Shaping a minibinder against a putative acetyltransferase

The binder covers a surface where a helix meets neighbouring strands on our target, a putative acetyltransferase from Lactobacillales. Acidic and polar side chains lie there beside exposed hydrophobic ones. Every structure and binding effect we discuss is computed, with none measured.

Target sequence: MITKLNSFSDRDLEQLAQIWLNGNLQAHSFIPAQYWKNQFVNIKKMLPEANIFLYRNNEIIIGFLGKLDGYIAGLFVDMNYRKQGVGSRLINYLKQINDKLTLSVYVDNINAVNFYENKDFIIDSVGMDTETDSKEYRMTWEK

Starting binder, 82 residues: SRQENLDRLEREVGGKSPEIRRLIRILKRLLREIRAETDPERRKALRREYRFYFNQLINALVENGFYKPGDYIHLLPREEPQ

Backbone model:
């Protein structure tokens, strides 16, 4: 079930931050793990600033998407629930309520690039994330 | 827009390299084909083809000194997932 999170308990925030950390460590092995670990405190401060959409199974958060206006700041699915269409359901939900969505994805995260291409996103540009020394695509979907 | 950026790029640098001009024209064609395609599997294939030629264009622009990847891309909020 997909819901917009309107208020954050400390428990929710810790769960989201942990999913965020595990997701980045798993997906971005080309970036030193310490980078993600150093950002863990900052992500807890940043999550309340975004529009958070949860995919929940009963009481368990199994995936979420963070959005800043039309920009998808992140999409994460618990590794134990991968390949069950959770990411696709979150993206499809946002497409129903937005006319345009934009995101950035590391070039080396080919699984994510393929995922977004399969969701009708098209590459607009490429550049360098100077903090991680990694190339990123900017991708956009328009209704 | 992607079309407007490609049009500008073709005007500014397409005359200086036949390879860059060819790549820009391929990308413009692919954008039109993607927009017109109704079969989801065909669209996916077209997007992957677009990515292939997009990367070739970027490489050609860098090789000719017209483009520096990452110079002014806004960094994602580093605490935001990719």
């Amino acid at each position: 079930m997909i819901t917009k999170l309107n208020s954050f308990s400390d428990r929710d925030l810790e769960q989201l931050a942990q999913i965020w950390l595990n997701g980045n460590l798993q997906a971005h092995s080309f970036i030193p793990a310490q980078y993600w670990k150093n950002q863990f405190v900052n992500i807890k401060k940043m999550l309340p600033e975004a529009n958070i959409f949860l995919y929940r199974n009963n009481e368990i958060i199994i995936g979420f998407l963070g959005k800043l206006d039309g920009y998808i700041a992140g999409l994460f699915v618990d590794m134990n629930y991968r390949k069950q269409g959770v990411g696709s359901r979150l993206i499809n939900y946002l497409k129903q309520i937005n006319d345009k969505l934009t995101l950035s994805v590391y070039v080396d995260n080919i699984n994510a690039v393929n995922f977004y291409e399969n969701k009708d996103f098209i590459i607009d540009s490429v550049g360098m994330d100077t903090e991680t020394d990694s190339k990123e695509y900017r991708m956009t979907w328009e209704k | 827009s992607r079309q407007e950026n490609l049009d500008r790029l073709e005007r500014e640098v397409g005359g200086k390299s036949p390879e860059i001009r060819r790549l820009i024209r391929i990308l413009k064609r692919l954008l039109r084909e993607i927009r017109a395609e109704t079969d989801p599997e065909r669209r996916k294939a077209l997007r992957r083809e677009y990515r292939f030629y997009f990367n070739q264009l970027i490489n050609a622009l860098v090789e000719n000194g017209f483009y520096k990847p990452g110079d002014y891309i806004h960094l994602l909020p580093r605490e935001e997932p990719q």

The binder's third helix makes most of the starting contacts. Its R43, R47 and R51 form salt bridges with target D120 or E117, while Y50, F54 and I58 rest on the target strand from I122 to V126. From the first helix, R2 pairs with target D124. Each step makes swaps in the best design so far and is judged against it, and only improvements carry forward.

Is Y72K expected to increase the binder's affinity for the target?

Result: No; little change is expected. In the binder's tail loop, Y72 has no lasting partner. The pose shifts and lysine reaches target G127, but repulsion from nearby target R138 may cancel any benefit.

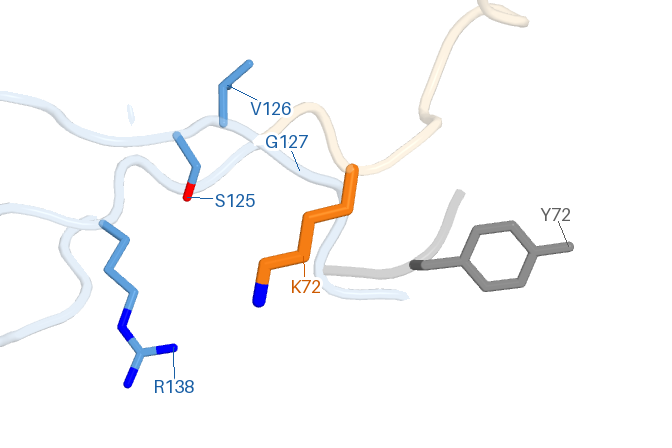
Y72K near target G127 and R138, poses overlaid, with the old side chain gray, the new orange and target residues blue. These views use one predicted model apiece and draw its polar contacts as dashes; the text follows the consensus of the predictions, so the two can differ.

Do R43K and H74N cost us anything in binding?

Result: No cost; predicted binding holds. Position 43 gives up its salt bridge to target D120, while loop residue N74 finds target S125 in a shifted pose. Loss and gain may balance.

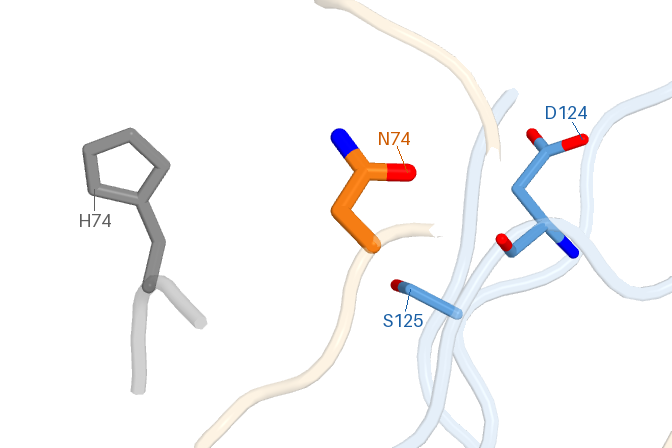
H74N beside target D124 and S125, poses overlaid.

True or false: the L76F variant binds less tightly than the best design so far.

Result: False; it is predicted to bind far more tightly, and we keep it. The loop leucine had no stable contact, whereas phenylalanine lies against target D124. The binder resettles, with Y50 hydrogen bonding to the backbone of target I123 and Y72 meeting target S125. The larger ring plausibly helps seat the loop along the strand.

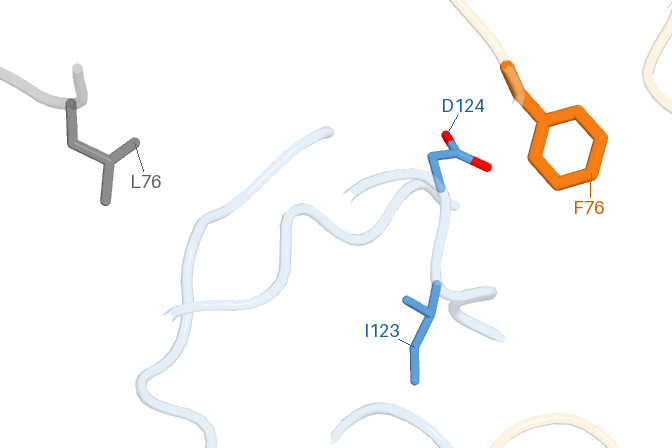
L76F beside target I123 and D124, poses overlaid.

With F76 in place, should Y72K increase affinity?

Result: No; a large decrease is expected. Y72 now lies along target S125 to G127 and hydrogen bonds to target E136, while lysine only grazes the strand. This time the tyrosine apparently has something to lose.

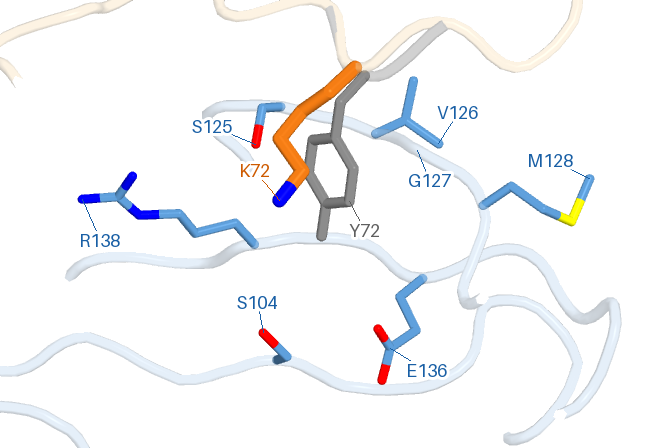
Y72K with target S125, V126, G127 and E136.

Does F66L cost us any binding?

Result: Yes, much predicted binding is lost. Neither loop residue holds the target, so the effect seems indirect: the pose moves, and binder Y50 and Y72 lose their hydrogen bonds to target I123 and E136.

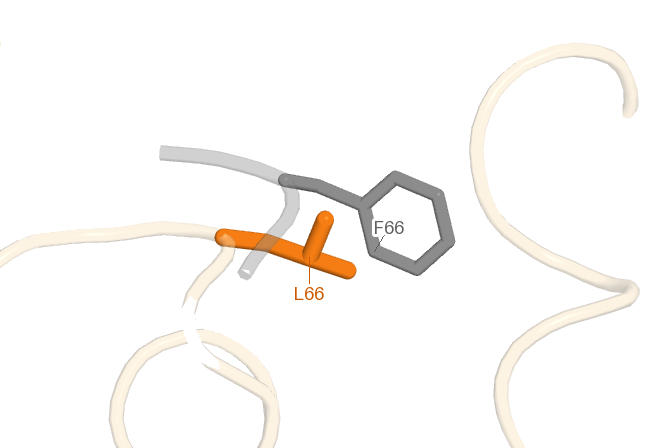
F66L, with no target residue close enough to draw.

True or false: combining R51F, D71Y and I73F weakens binding.

Result: True, predicted binding is far weaker. R51 bonded to target N114 and E117, which phenylalanine cannot mimic. In the loop, D71 only brushed the target and I73 shared a backbone hydrogen bond with target V126. The variant cannot be placed reliably, so blaming R51F remains a guess.

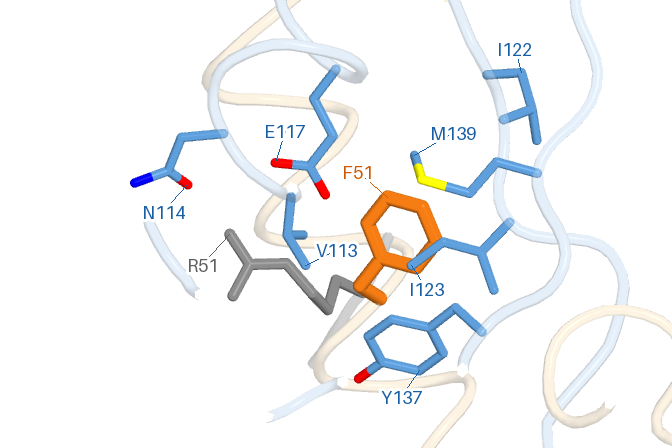
R51F laid onto the earlier pose, near target N114, E117 and Y137.

Are R47K, Y72K and L75F expected to raise affinity?

Result: No; a steep drop is expected. K47 preserves the salt bridge to target D120, but K72 loses the tyrosine's contacts and F75 moves to target H28. The loop's backbone hydrogen bonds to target D124 and V126 vanish, suggesting that it peels off the strand.

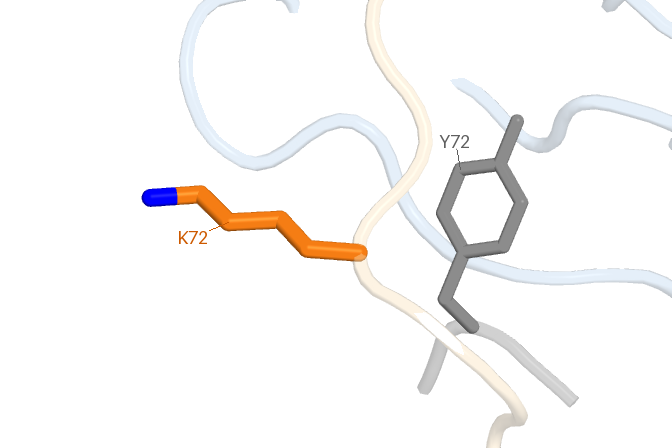
Y72K, poses overlaid, with no target residue within drawing range.

Do Y72K and L75I cost us binding?

Result: Yes, the computed loss is large. K72 forfeits the hydrogen bond to target E136 and sits near positive target R138, while position 75 loses its backbone bond to target D124. Either could contribute.

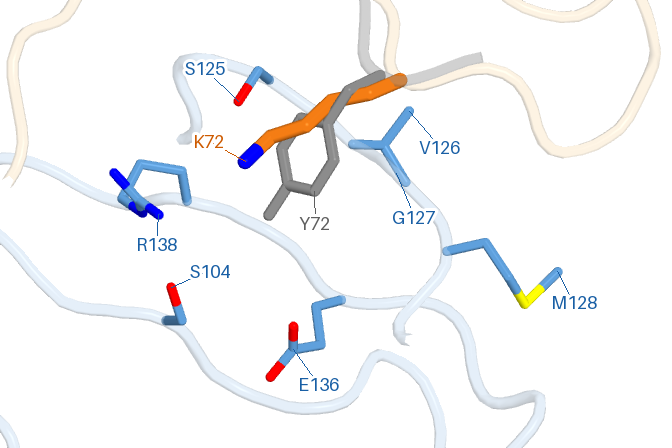
Y72K near target G127, E136 and R138.

True or false: the Q3M, R47I, Y72K variant binds less tightly.

Result: False; it is modelled to bind more tightly, and all three swaps stay. I47 drops the salt bridge but still rests on target E117, D120 and I122, the last a natural hydrophobic partner. K72 retains only target G127, and position 3 in the first helix remains unengaged. In the new pose, binder R2 and I34 gain contacts with target I122, which may outweigh the lost tyrosine contacts, though no single swap can take credit.

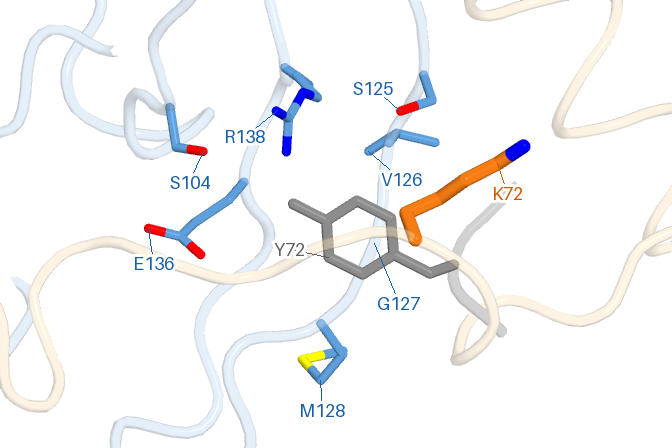
Y72K beside target S125 to M128.

Should R2L, H74F and P77E increase affinity?

Result: No; essentially no change is expected. L2 still touches target I122 and D124, without arginine's polar bonds. Loop positions 74 and 77 leave target D129 and W36 as the pose moves. The contacts don't explain why these losses are tolerated.

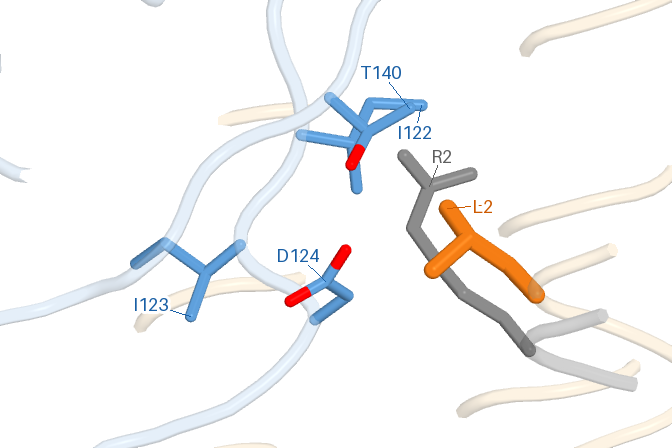
R2L with target I122, D124 and T140.

Is there a binding cost to L75I?

Result: No cost; modelled binding holds. Leucine now leans on target Y71, and isoleucine lets go in a shifted pose, so that contact appears dispensable.

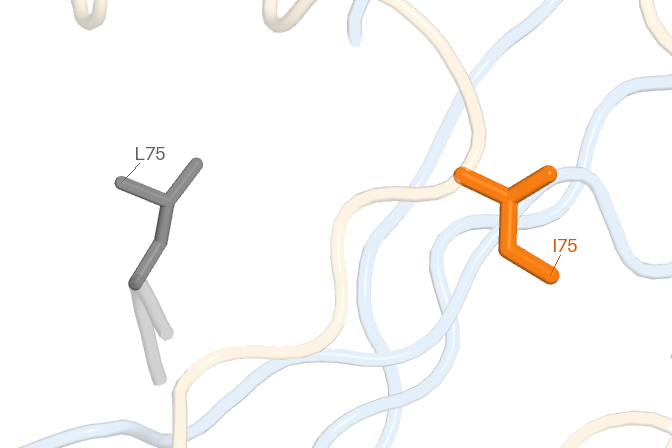
L75I, poses overlaid, with no target residue near enough to show.

True or false: the P81I variant binds less tightly.

Result: False; predicted binding is roughly equal. Neither residue settles on the target from the tail's end, so the added hydrophobic surface probably goes unused.

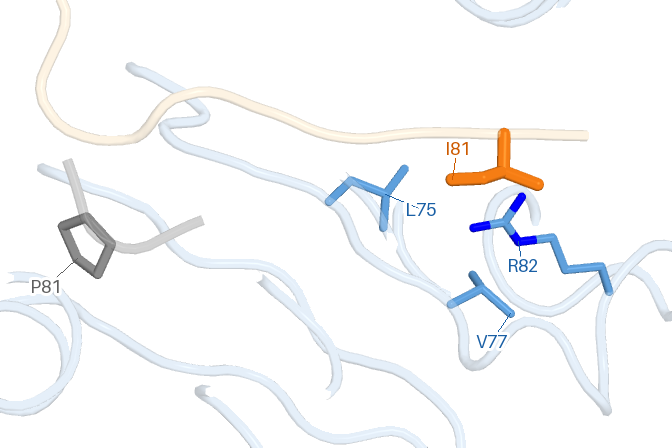
P81I with target L75, V77 and R82, poses overlaid.

Do we expect R78G and E80F to increase affinity?

Result: No; we expect about the same. Glycine removes the tail's salt bridge to target D129, and phenylalanine, like the glutamate before it, finds no regular partner. That bridge may be worth little.

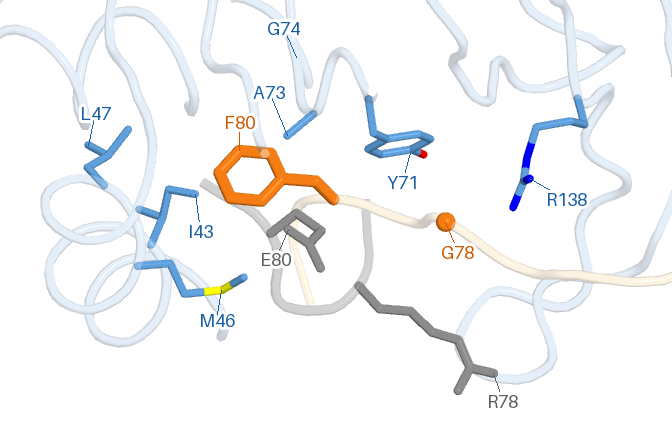
R78G and E80F with target I43, M46 and Y71, poses overlaid.

Do F66L and E80R cost us anything?

Result: No, they gain predicted binding, and both carry forward. R80 forms a salt bridge with target E49, which glutamate would repel. Position 66 still has no direct partner, and binder F54 slips off target D124. Charge pairing is the likelier cause, since F66L alone hurt an earlier design, but E80R is not tested alone.

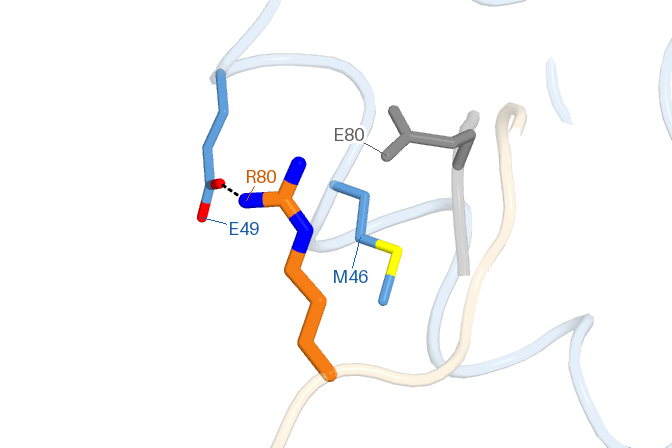
E80R near target M46 and E49, poses overlaid.

True or false: I47N with Y67T loosens binding.

Result: True, and the predicted loss is large. Polar asparagine replaces the isoleucine lying against target I122, and short threonine replaces a loop tyrosine bonded to the backbone of target V126. Both contacts may matter, but no dependable pose emerges to tell us.

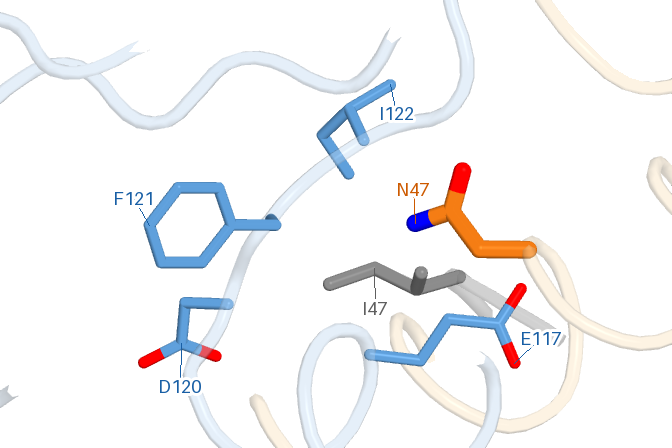
I47N with target E117, D120 and I122.

Are R2K, I73L and R80V expected to improve affinity?

Result: No; a decrease is expected. K2 keeps the salt bridge to target D124 but loses the hydrogen bond to target I122, and V80 cannot pair with target E49. Loop residue L73 gains a backbone hydrogen bond with target Y71, apparently too little to compensate.

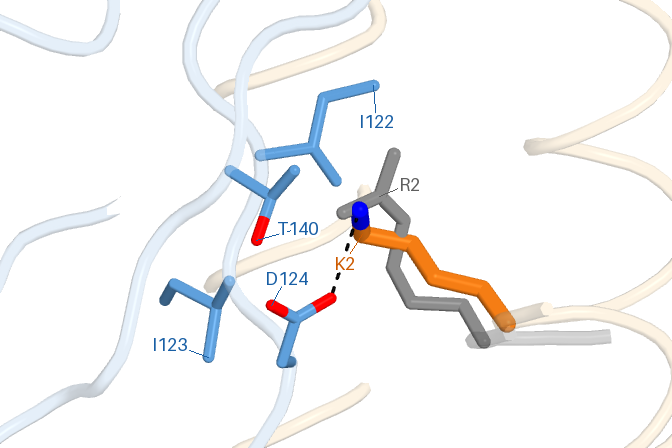
R2K beside target I122 and D124.

Do we pay for D71Q and R78G in binding?

Result: No; computed binding holds. Loop position 71 stays unengaged, and glycine gives up arginine's bonds to target Y35, D129 and E131. The shifted pose may compensate, bringing binder K72 to target E136 and binder P77 to target M46.

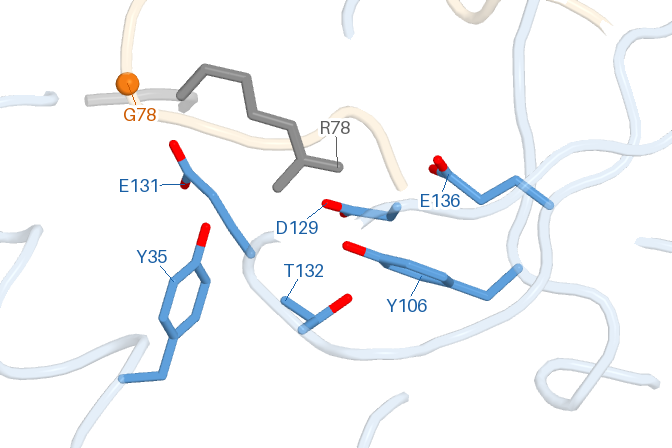
R78G near target Y35, D129 and E131.

True or false: the R2S variant binds less tightly.

Result: True, it is predicted to bind less tightly. Arginine lay against target I122 and D124 and bonded to both, while serine scarcely reaches the aspartate. Since leucine was tolerated here alongside other swaps, lost bulk may matter as much as lost charge.

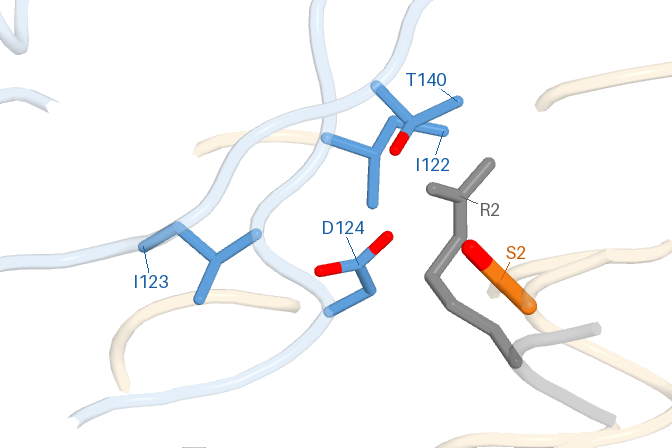
R2S with target I122, D124 and T140.

Is E79Y expected to increase affinity?

Result: No; little change is expected. The tail tyrosine settles on target M46, which glutamate only skimmed, but binder R48 loses its packing against target N114, perhaps an even trade.

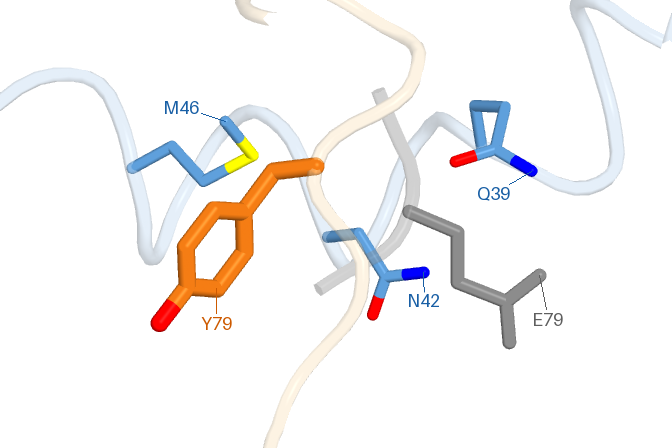
E79Y near target Q39, N42 and M46.

The best design overall carries Q3M, R47I, F66L, Y72K, L76F and E80R. It is predicted to bind far better than the start, with a confidently modelled interface.

Final sequence: SRMENLDRLEREVGGKSPEIRRLIRILKRLLREIRAETDPERRKALIREYRFYFNQLINALVENGLYKPGDKIHLFPRERPQ

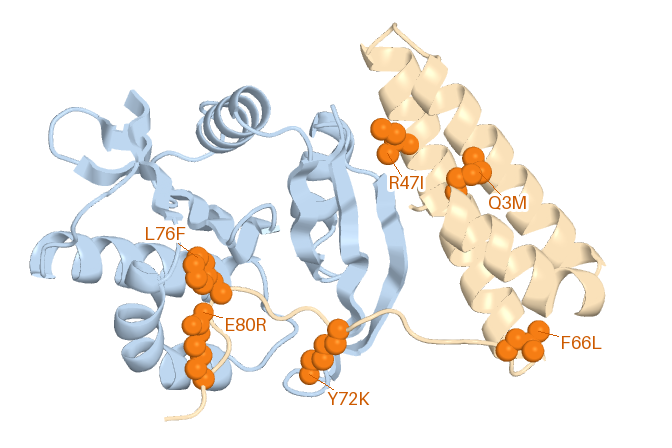
The final complex, target pale blue and binder pale orange, with changed side chains as orange spheres.

What does this target want from a binder? The predictions favor a helix with hydrophobic side chains, here I47, Y50, F54 and I58, along target I122 to V126. Arginines flank them, with binder R43 facing target D120, and binder R48 and R51 facing target E117. At binder position 2, they favor a side chain big enough to reach target I122 and D124.

In the tail, the clearest predicted gain is an aromatic ring at 76, which ends up against target A50, G66 and A73. A positive residue at 80, opposite target E49, probably helps, while binder positions 78, 79 and 81 tolerate the swaps tried.

The predictions argue against shrinking binder R2 to serine and, less certainly because the swaps came in groups, against removing R51's charge or making 47 small and polar while shortening Y67. Avoid assuming that a loop swap transfers between designs: Y72K and F66L each sharply lower predicted binding in one setting, yet belong to an improvement in another.